Engineer: The target is the 4'-phosphopantetheinyl transferase Npt from Nocardia iowensis: MIETILPAGVESAELLEYPEDLKAHPAEEHLIAKSVEKRRRDFIGARHCARLALAELGEPPVAIGKGERGAPIWPRGVVGSLTHCDGYRAAAVAHKMRFRSIGIDAEPHATLPEGVLDSVSLPPEREWLKTTDSALHLDRLLFCAKEATYKAWWPLTARWLGFEEAHITFEIEDGSADSGNGTFHSELLVPGQTNDGGTPLLSFDGRWLIADGFILTAIAYA

The starting minibinder has 63 residues: MEKVFTAKDKELIEFYLKHLRNIGFDEFNAIDVDEMSDEELRELVKELKEKYAEYNPGLNIEV

Predicted structure:
Amino acid sequence: MIETILPAGVESAELLEYPEDLKAHPAEEHLIAKSVEKRRRDFIGARHCARLALAELGEPPVAIGKGERGAPIWPRGVVGSLTHCDGYRAAAVAHKMRFRSIGIDAEPHATLPEGVLDSVSLPPEREWLKTTDSALHLDRLLFCAKEATYKAWWPLTARWLGFEEAHITFEIEDGSADSGNGTFHSELLVPGQTNDGGTPLLSFDGRWLIADGFILTAIAYA
Amino acid sequence: MEKVFTAKDKELIEFYLKHLRNIGFDEFNAIDVDEMSDEELRELVKELKEKYAEYNPGLNIEV
Repeated sequence: MIETILPAGVESAELLEYPEDLKAHPAEEHLIAKSVEKRRRDFIGARHCARLALAELGEPPVAIGKGERGAPIWPRGVVGSLTHCDGYRAAAVAHKMRFRSIGIDAEPHATLPEGVLDSVSLPPEREWLKTTDSALHLDRLLFCAKEATYKAWWPLTARWLGFEEAHITFEIEDGSADSGNGTFHSELLVPGQTNDGGTPLLSFDGRWLIADGFILTAIAYA
Repeated sequence: MEKVFTAKDKELIEFYLKHLRNIGFDEFNAIDVDEMSDEELRELVKELKEKYAEYNPGLNIEV
């Protein structure tokens, strides 16, 4: 699924089923020592996908630590992103020479809990949701795109990005009652100076997919 | 009378926990909402509100 919304040069892996007896890398165990079982499974599953994707990139199956704000620590010269939800986990990785950052997110294809939309959306985004005739749960898609936006933003800035600080616009290229795909544009509403010596961030372009009961969003920022 | 948390309330709390975990707040990885008493959930909601007020000032949690 996720490979269809990632450009060439990004390697990915995803698992819908959780393999029995999956274990953390020995050097990762301390990161989840105090986590409850469900959180341990999320951590282990996502990093297993990361090692599968790293293998496609030609990287050995290394431990993936945690940096500031829990950001994964990738091998030198690699950028990437991890995601999970109930019944789904994935990773995407690329060479830093090709992409400055990657952000991915996975959500269940279901409406947001009551009261959440107002907290995670801007007025023009709510107007688009109100005026767009679709059977898809576009409110959750909006949230999924904002999560991918933050994940692409954080490694380049080490600064917070609030829900109100990105304006997401969508294109629906194909859509039915329970599946769809398209693009999104994230306009960044705050200064985008980065820590990598590159041009400041103004916006991201991403793709989305709704399939098999999941919403996926991806940004690979060059 | 102290708030009694419904299944819908817990779903909302778990949504906000998931979001905080996704953006790197590891302290919430030790939490299982389904095993918490109403008193523990009240304290958790206070902590969630404080965290969001600091990092997402425009976001208001209603539980």

Where does it sit?

Analyst: Its first helix lies against a nonpolar target patch around Pro113, Val116 and Phe143. Its second helix meets target Val36, Arg39 and Lys66, while its third helix and tail reach target Ser119, Trp160 and Phe163. Every structure, gain, loss and tie here is computed rather than measured. Each mutant is compared with the parent, the best design so far.

Engineer: What do L59F and N60K do?

Analyst: Predicted binding is essentially unchanged, so the parent stays. In the binder's tail, Phe59 adds target Val120 to leucine's contacts with Ser119 and Phe163. Lys60 keeps the backbone hydrogen bond to target Ser119. Binder Phe15 and His19 lose contacts, which may offset any gain.

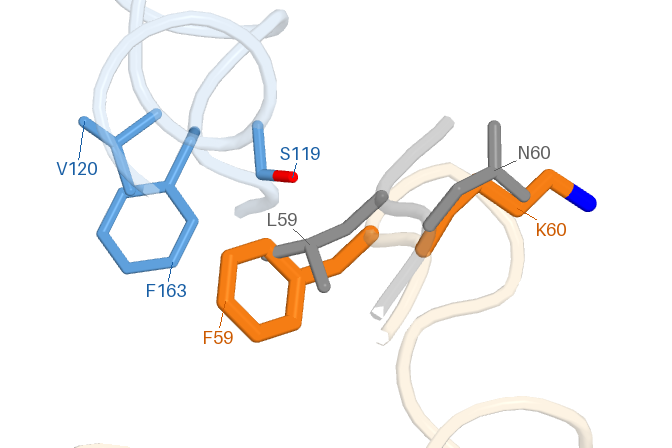
L59F and N60K near target Ser119, Val120 and Phe163, with old side chains gray, new ones orange and target residues blue. The close-ups each come from a single predicted structure, whose polar contacts are dashed; only those that persist from model to model count as bonds in the text.

Engineer: And F15M with L59H?

Analyst: They reduce predicted binding. The mutant cannot be placed reliably, so its contacts are unknown. In the parent, Phe15 covers the target's Val116 patch and Leu59 meets target Phe163. Flexible methionine and polar histidine may suit those greasy surfaces less well.

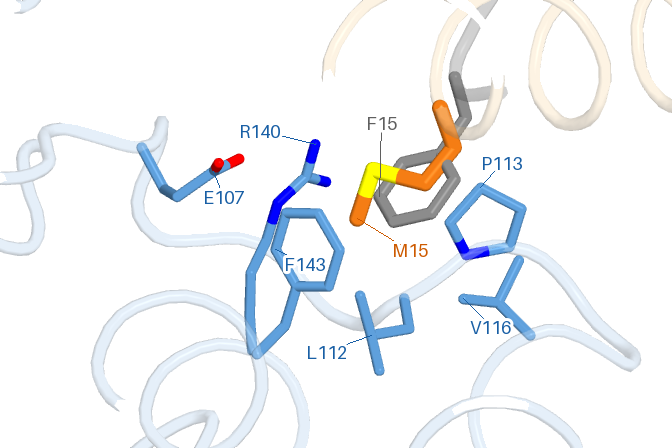
F15M with target Leu112, Pro113, Val116 and Phe143.

Engineer: What about N22A, N29D, A30D and L59F?

Analyst: Predicted binding is reduced. Binder Asp29 keeps its backbone bond to target Val36 and gains a hydrogen bond to Ser35, Phe59 again reaches target Val120, and binder positions 22 and 30 still only graze the surface. Binder His19 loses its bond to target Glu147, but that also happens in the neutral L59F and N60K mutant, so the contacts leave the decline unexplained.

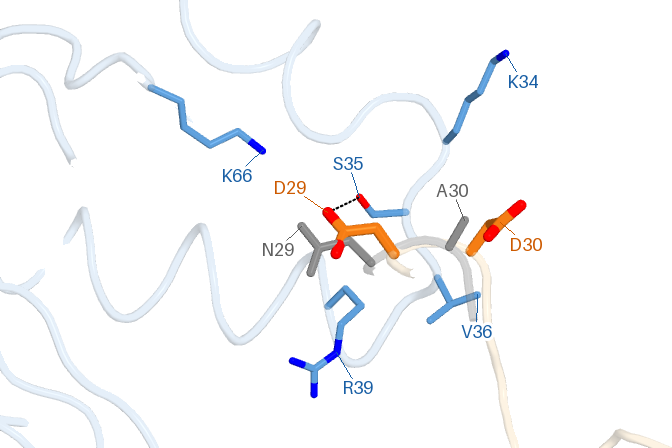
N29D and A30D beside target Lys34, Ser35, Val36 and Arg39.

Engineer: How do D26G and N56Y fare?

Analyst: Predicted binding is improved, and this mutant becomes the parent. Gly26 gives up the second helix's salt bridge to target Lys66. In the tail, Asn56 meets only target Trp160, whereas Tyr56 also spans Gly162 and Phe163. A broad ring against this aromatic surface plausibly outweighs the lost charge pair.

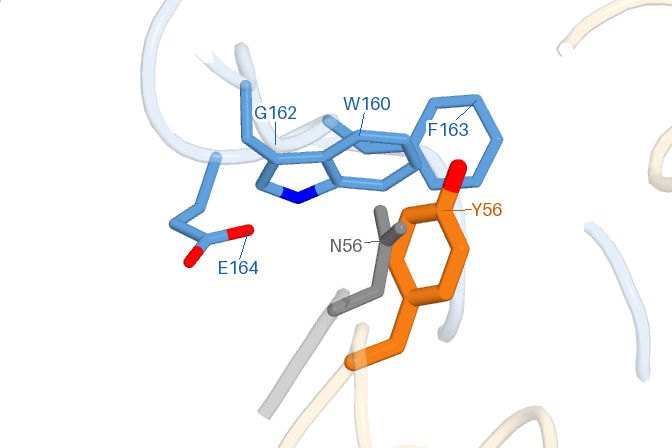
N56Y beside target Trp160, Gly162 and Phe163.

Engineer: What happens with F15Y, K18I, I23D and Y55I?

Analyst: Predicted binding is greatly reduced, and no dependable model of the complex emerges. Isoleucine cannot reproduce binder Lys18's salt bridge to target Glu107, and Asp23 puts a charge where isoleucine rests on target Tyr150 and Trp160. The binder also gains a hydroxyl at nonpolar position 15 and loses the Tyr55 ring beside target Trp160. Any of these could contribute.

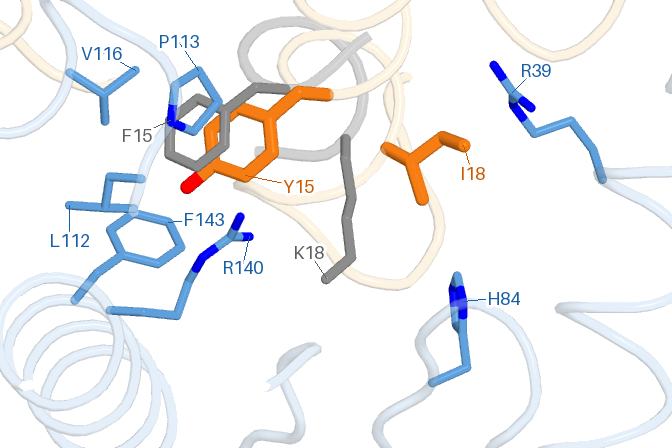
F15Y and K18I with target His84, Val116, Arg140 and Phe143.

Engineer: And L12A, H19Q and L59F?

Analyst: Predicted binding is greatly improved, making this the new parent. In the first helix, small Ala12 settles against target Pro113, which leucine only brushes. Gln19 rests on target Phe143, replacing histidine's contacts with Glu147 and Phe163. Phe59 extends from target Ser119 onto Val120 and Phe163, and binder Lys18 gains a hydrogen bond to the backbone of target His84. The helix may seat better, though no substitution can be credited alone.

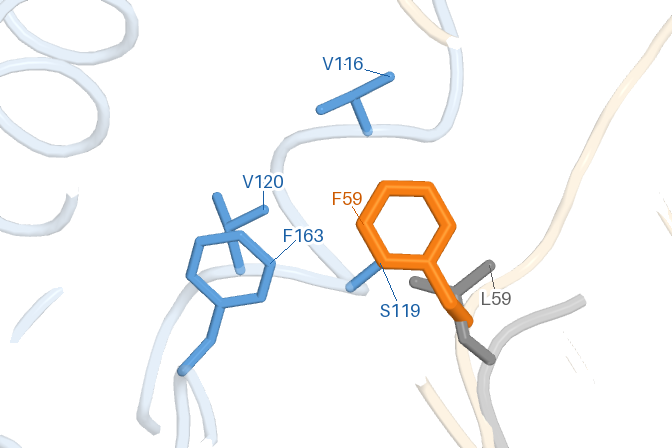
L59F among target Val116, Ser119, Val120 and Phe163.

Engineer: What comes of N22S and Y56M?

Analyst: They leave predicted binding about unchanged and are not kept. Binder position 22 stays on the fringe of target Arg69 and Glu147. Met56 holds target Trp160 but loses Phe163, suggesting that a flexible nonpolar side chain can stand in for the ring.

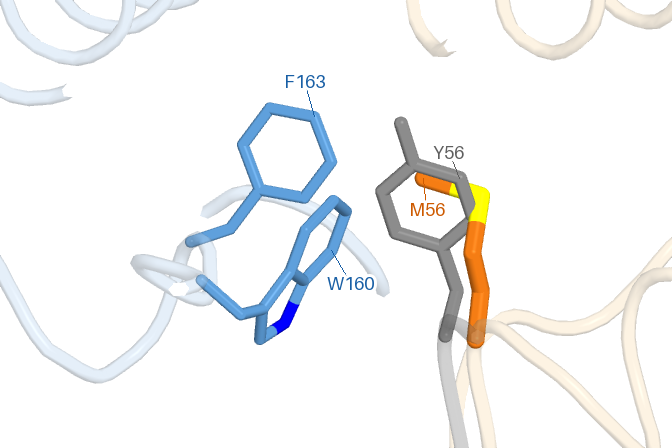
Y56M beside target Trp160 and Phe163.

Engineer: How about G26D with E47I?

Analyst: Predicted binding is effectively unchanged, and the parent stands. Asp26 restores the salt bridge to target Lys66, while position 47 in the binder's third helix makes no lasting contact either way. The bridge seems worth little, perhaps because pairing charges costs them favorable interactions with water.

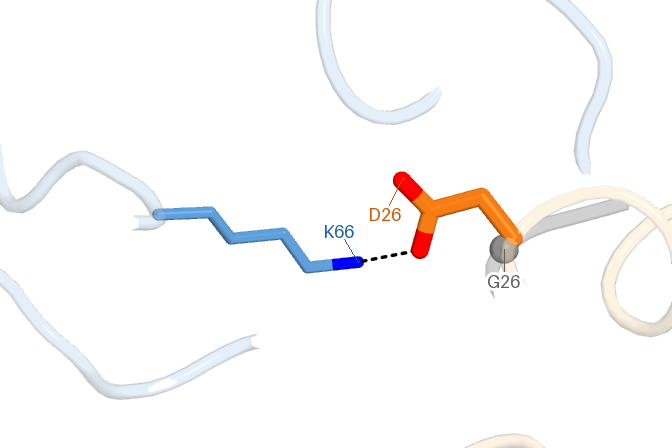
G26D near target Lys66.

Engineer: What if G26D, Y56M, N60K and E62K come together?

Analyst: Predicted binding is slightly improved, and all four are carried forward. As before, Asp26 pairs with target Lys66, Met56 keeps target Trp160 without Phe163, and Lys60 preserves the backbone bond to target Ser119. The unfamiliar substitution, E62K, replaces a negative charge near target Glu114 with a lightly touching lysine. Relief of repulsion is a reasonable inference, though it is not isolated.

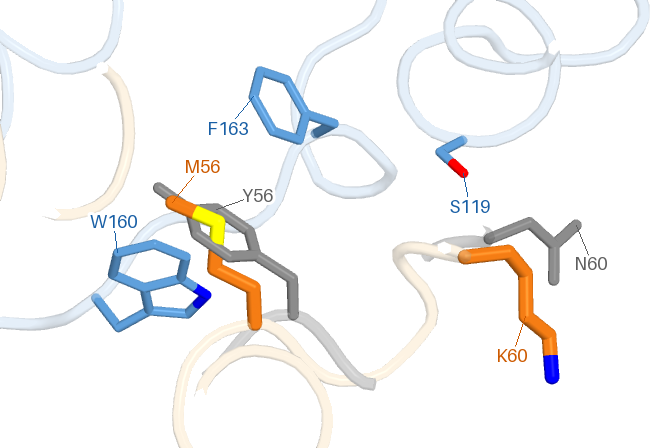
Y56M and N60K near target Ser119, Trp160 and Phe163.

Engineer: And Q19H with K60N?

Analyst: These reversions slightly reduce predicted binding. His19 leans on target Phe163 instead of glutamine's partner Phe143, while Asn60 retains the backbone bond to target Ser119. The small effect suggests that Gln19 alone does not account for the earlier large gain.

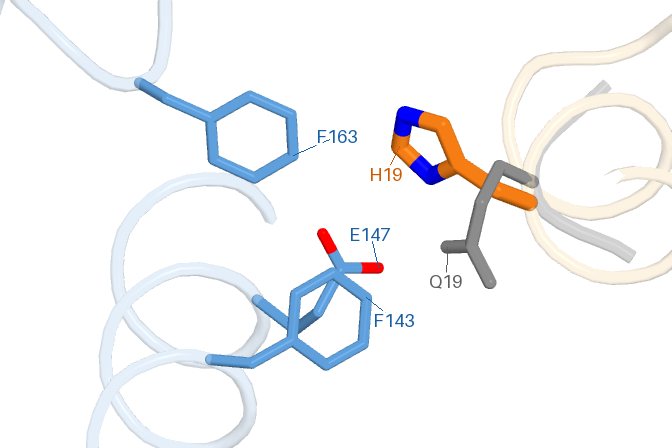
Q19H among target Phe143, Glu147 and Phe163.

Engineer: What do R21W and A30M give?

Analyst: Sharply reduced predicted binding. In the first helix, Trp21 still lies against target Arg39 and removes arginine's like-charge pairing. Met30, like alanine, skims target Lys34 and Val36. Binder Asn29 loses its packing against target Arg39, so the added bulk may disturb this corner, but the contacts hardly explain so large a drop.

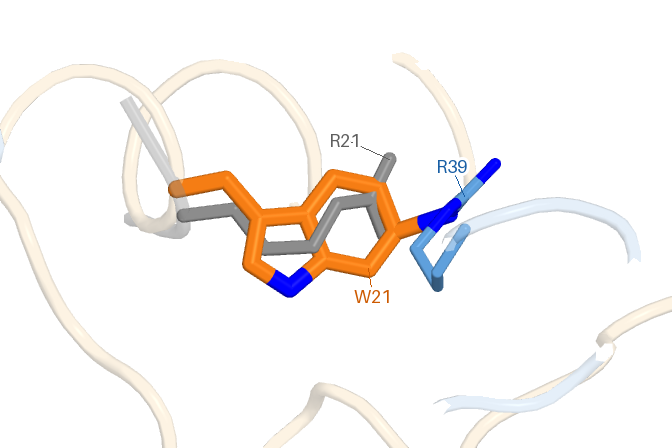
R21W beside target Arg39.

Engineer: How does the mutant with A12L, K18R, A53P and K62E do?

Analyst: Its predicted binding is reduced. Arg18 trades lysine's bond to target His84 for a salt bridge with Glu107, close to the target's positive Arg140. Binder Leu12 makes only glancing contacts, and Pro53 and Glu62 make no steady ones. Proline may distort the third helix, consistent with the adjoining tail losing its packing against target Trp160, Ser119 and Val120.

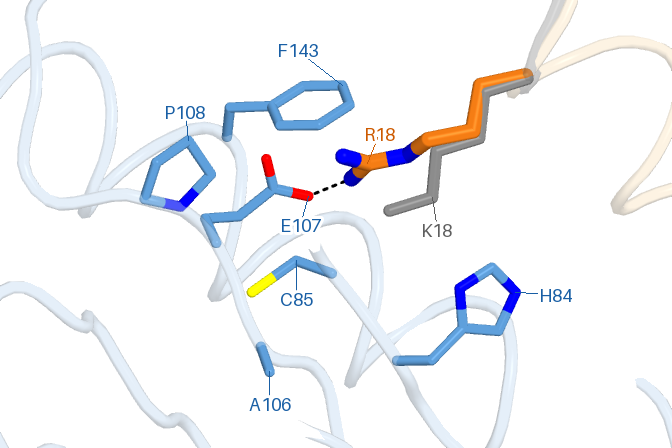
K18R near target His84, Cys85, Ala106 and Glu107.

Engineer: What about F15I and I31R?

Analyst: Predicted binding is strongly reduced. Ile15 keeps target Pro113 and Phe143 but misses Leu112 and Val116, so a smaller, branched side chain probably underfills the patch. Binder Arg31, in a loop skirting target Val36, also brings positive charge toward target Arg39 and may share the blame.

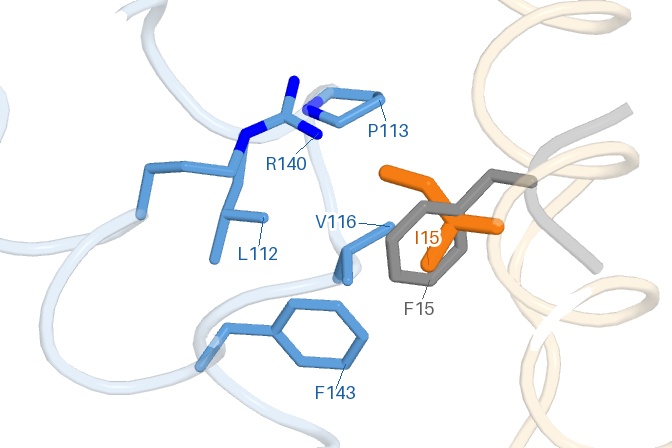
F15I among target Leu112, Pro113, Val116 and Phe143.

Engineer: And A12K, N22M and M56F?

Analyst: Predicted binding is roughly unchanged, so the parent remains. Lys12 forms a salt bridge with target Glu114, and Met22 lies against target Glu147 and Lys151, both from previously marginal positions. Phe56 adds target Phe163 to Trp160. Binder Tyr16 loses target Val116, however, and the extra contacts bring no clear net benefit.

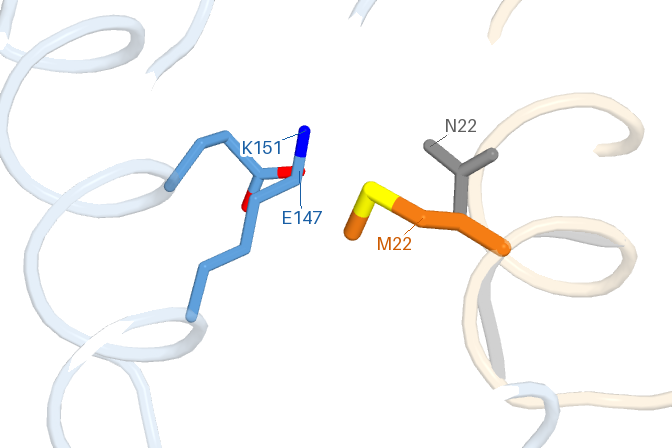
N22M beside target Glu147 and Lys151.

Engineer: What follows from K18R, F59L and K62E?

Analyst: Predicted binding is greatly reduced. Arg18 again exchanges target His84 for Glu107, near Arg140. Leu59 keeps target Ser119 and Phe163 but falls short of Val120, and Glu62 touches target Gly115, next to acidic Glu114. Lost packing and less suitable charges may combine. K18R and K62E occur together in both of their mutants, so their effects cannot be separated.

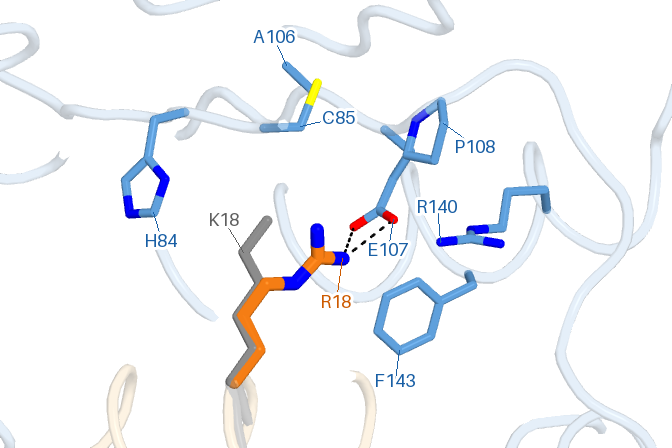
K18R with target His84, Glu107 and Arg140.

Engineer: How about A12K with I23V?

Analyst: The pair reduces predicted binding. Lys12 contacts target Pro113 more fully than alanine does, and Val23, at the end of the first helix, adds target Tyr150 to Trp160, so the contacts offer no clear cause. Since A12K also appears in a neutral mutant, valine's smaller volume is the likelier suspect.

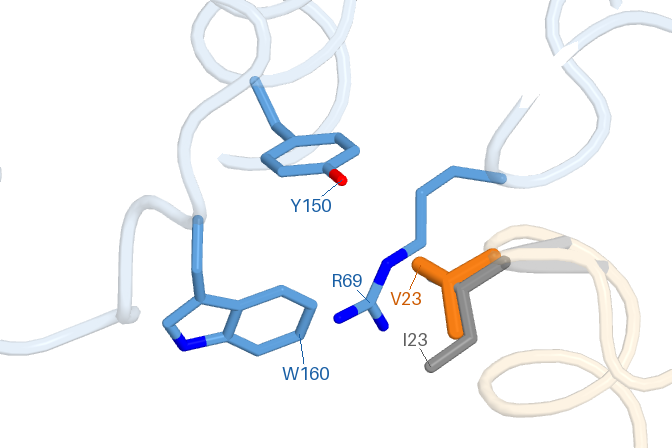
I23V near target Arg69, Tyr150 and Trp160.

Engineer: And I23L, N29T and A30E?

Analyst: Predicted binding is about unchanged, and the parent is kept. Leu23 touches the same target rings as valine while retaining isoleucine's size, which fits a need for volume. Thr29 preserves the backbone bond to target Val36 and adds a hydrogen bond to Ser35. Glu30 rests against target Lys34, which alanine only grazes. Neither addition yields an evident gain.

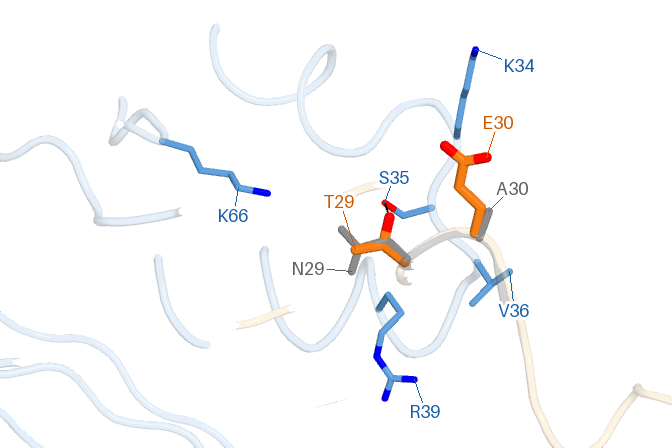
N29T and A30E beside target Lys34, Ser35, Val36 and Arg39.

Engineer: Which design is best overall?

Analyst: The one carrying L12A, H19Q, N56M, L59F, N60K and E62K, with Asp26 restored. Its predicted binding is greatly improved over the start, and its interface is modelled with confidence: MEKVFTAKDKEAIEFYLKQLRNIGFDEFNAIDVDEMSDEELRELVKELKEKYAEYMPGFKIKV

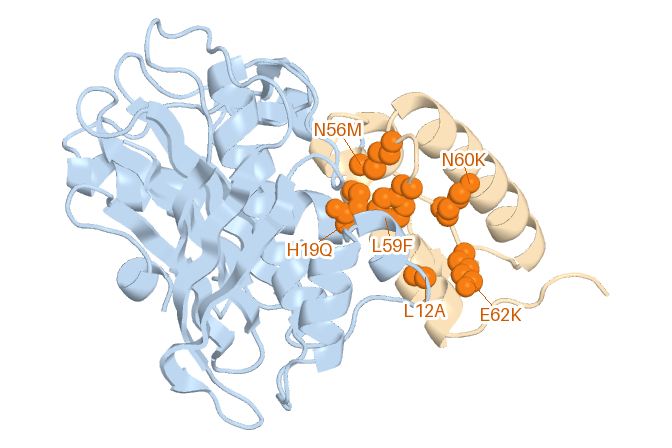
The final complex, with the target pale blue, the binder pale orange and side chains that differ from the start as orange spheres.

Engineer: What does this target want from a binder?

Analyst: The predictions favor nonpolar anchors, though every mutant combines substitutions, so individual preferences are inferred. Binder Phe15 covers target Leu112, Pro113, Val116 and Phe143, and binder Phe59 spans target Ser119, Val120 and Phe163. Against target Trp160, the binder does best with isoleucine or leucine at 23 and methionine or an aromatic residue at 56.

Around these anchors, the favored binder has Lys18 bonding to target His84, Gln19 against target Phe143, and Lys62 near target Glu114, with alanine at 12, where lysine can also be tolerated. Binder positions 29 and 60 hydrogen-bond through their backbones and accept some variation, while Asp26's salt bridge appears optional.

The predictions argue against replacing binder Phe15 or Lys18, shrinking Phe59, making position 23 smaller or charged, adding bulk at 21 and 30 together, or putting proline in the third helix. Extra polar contacts at the rim do little for predicted binding.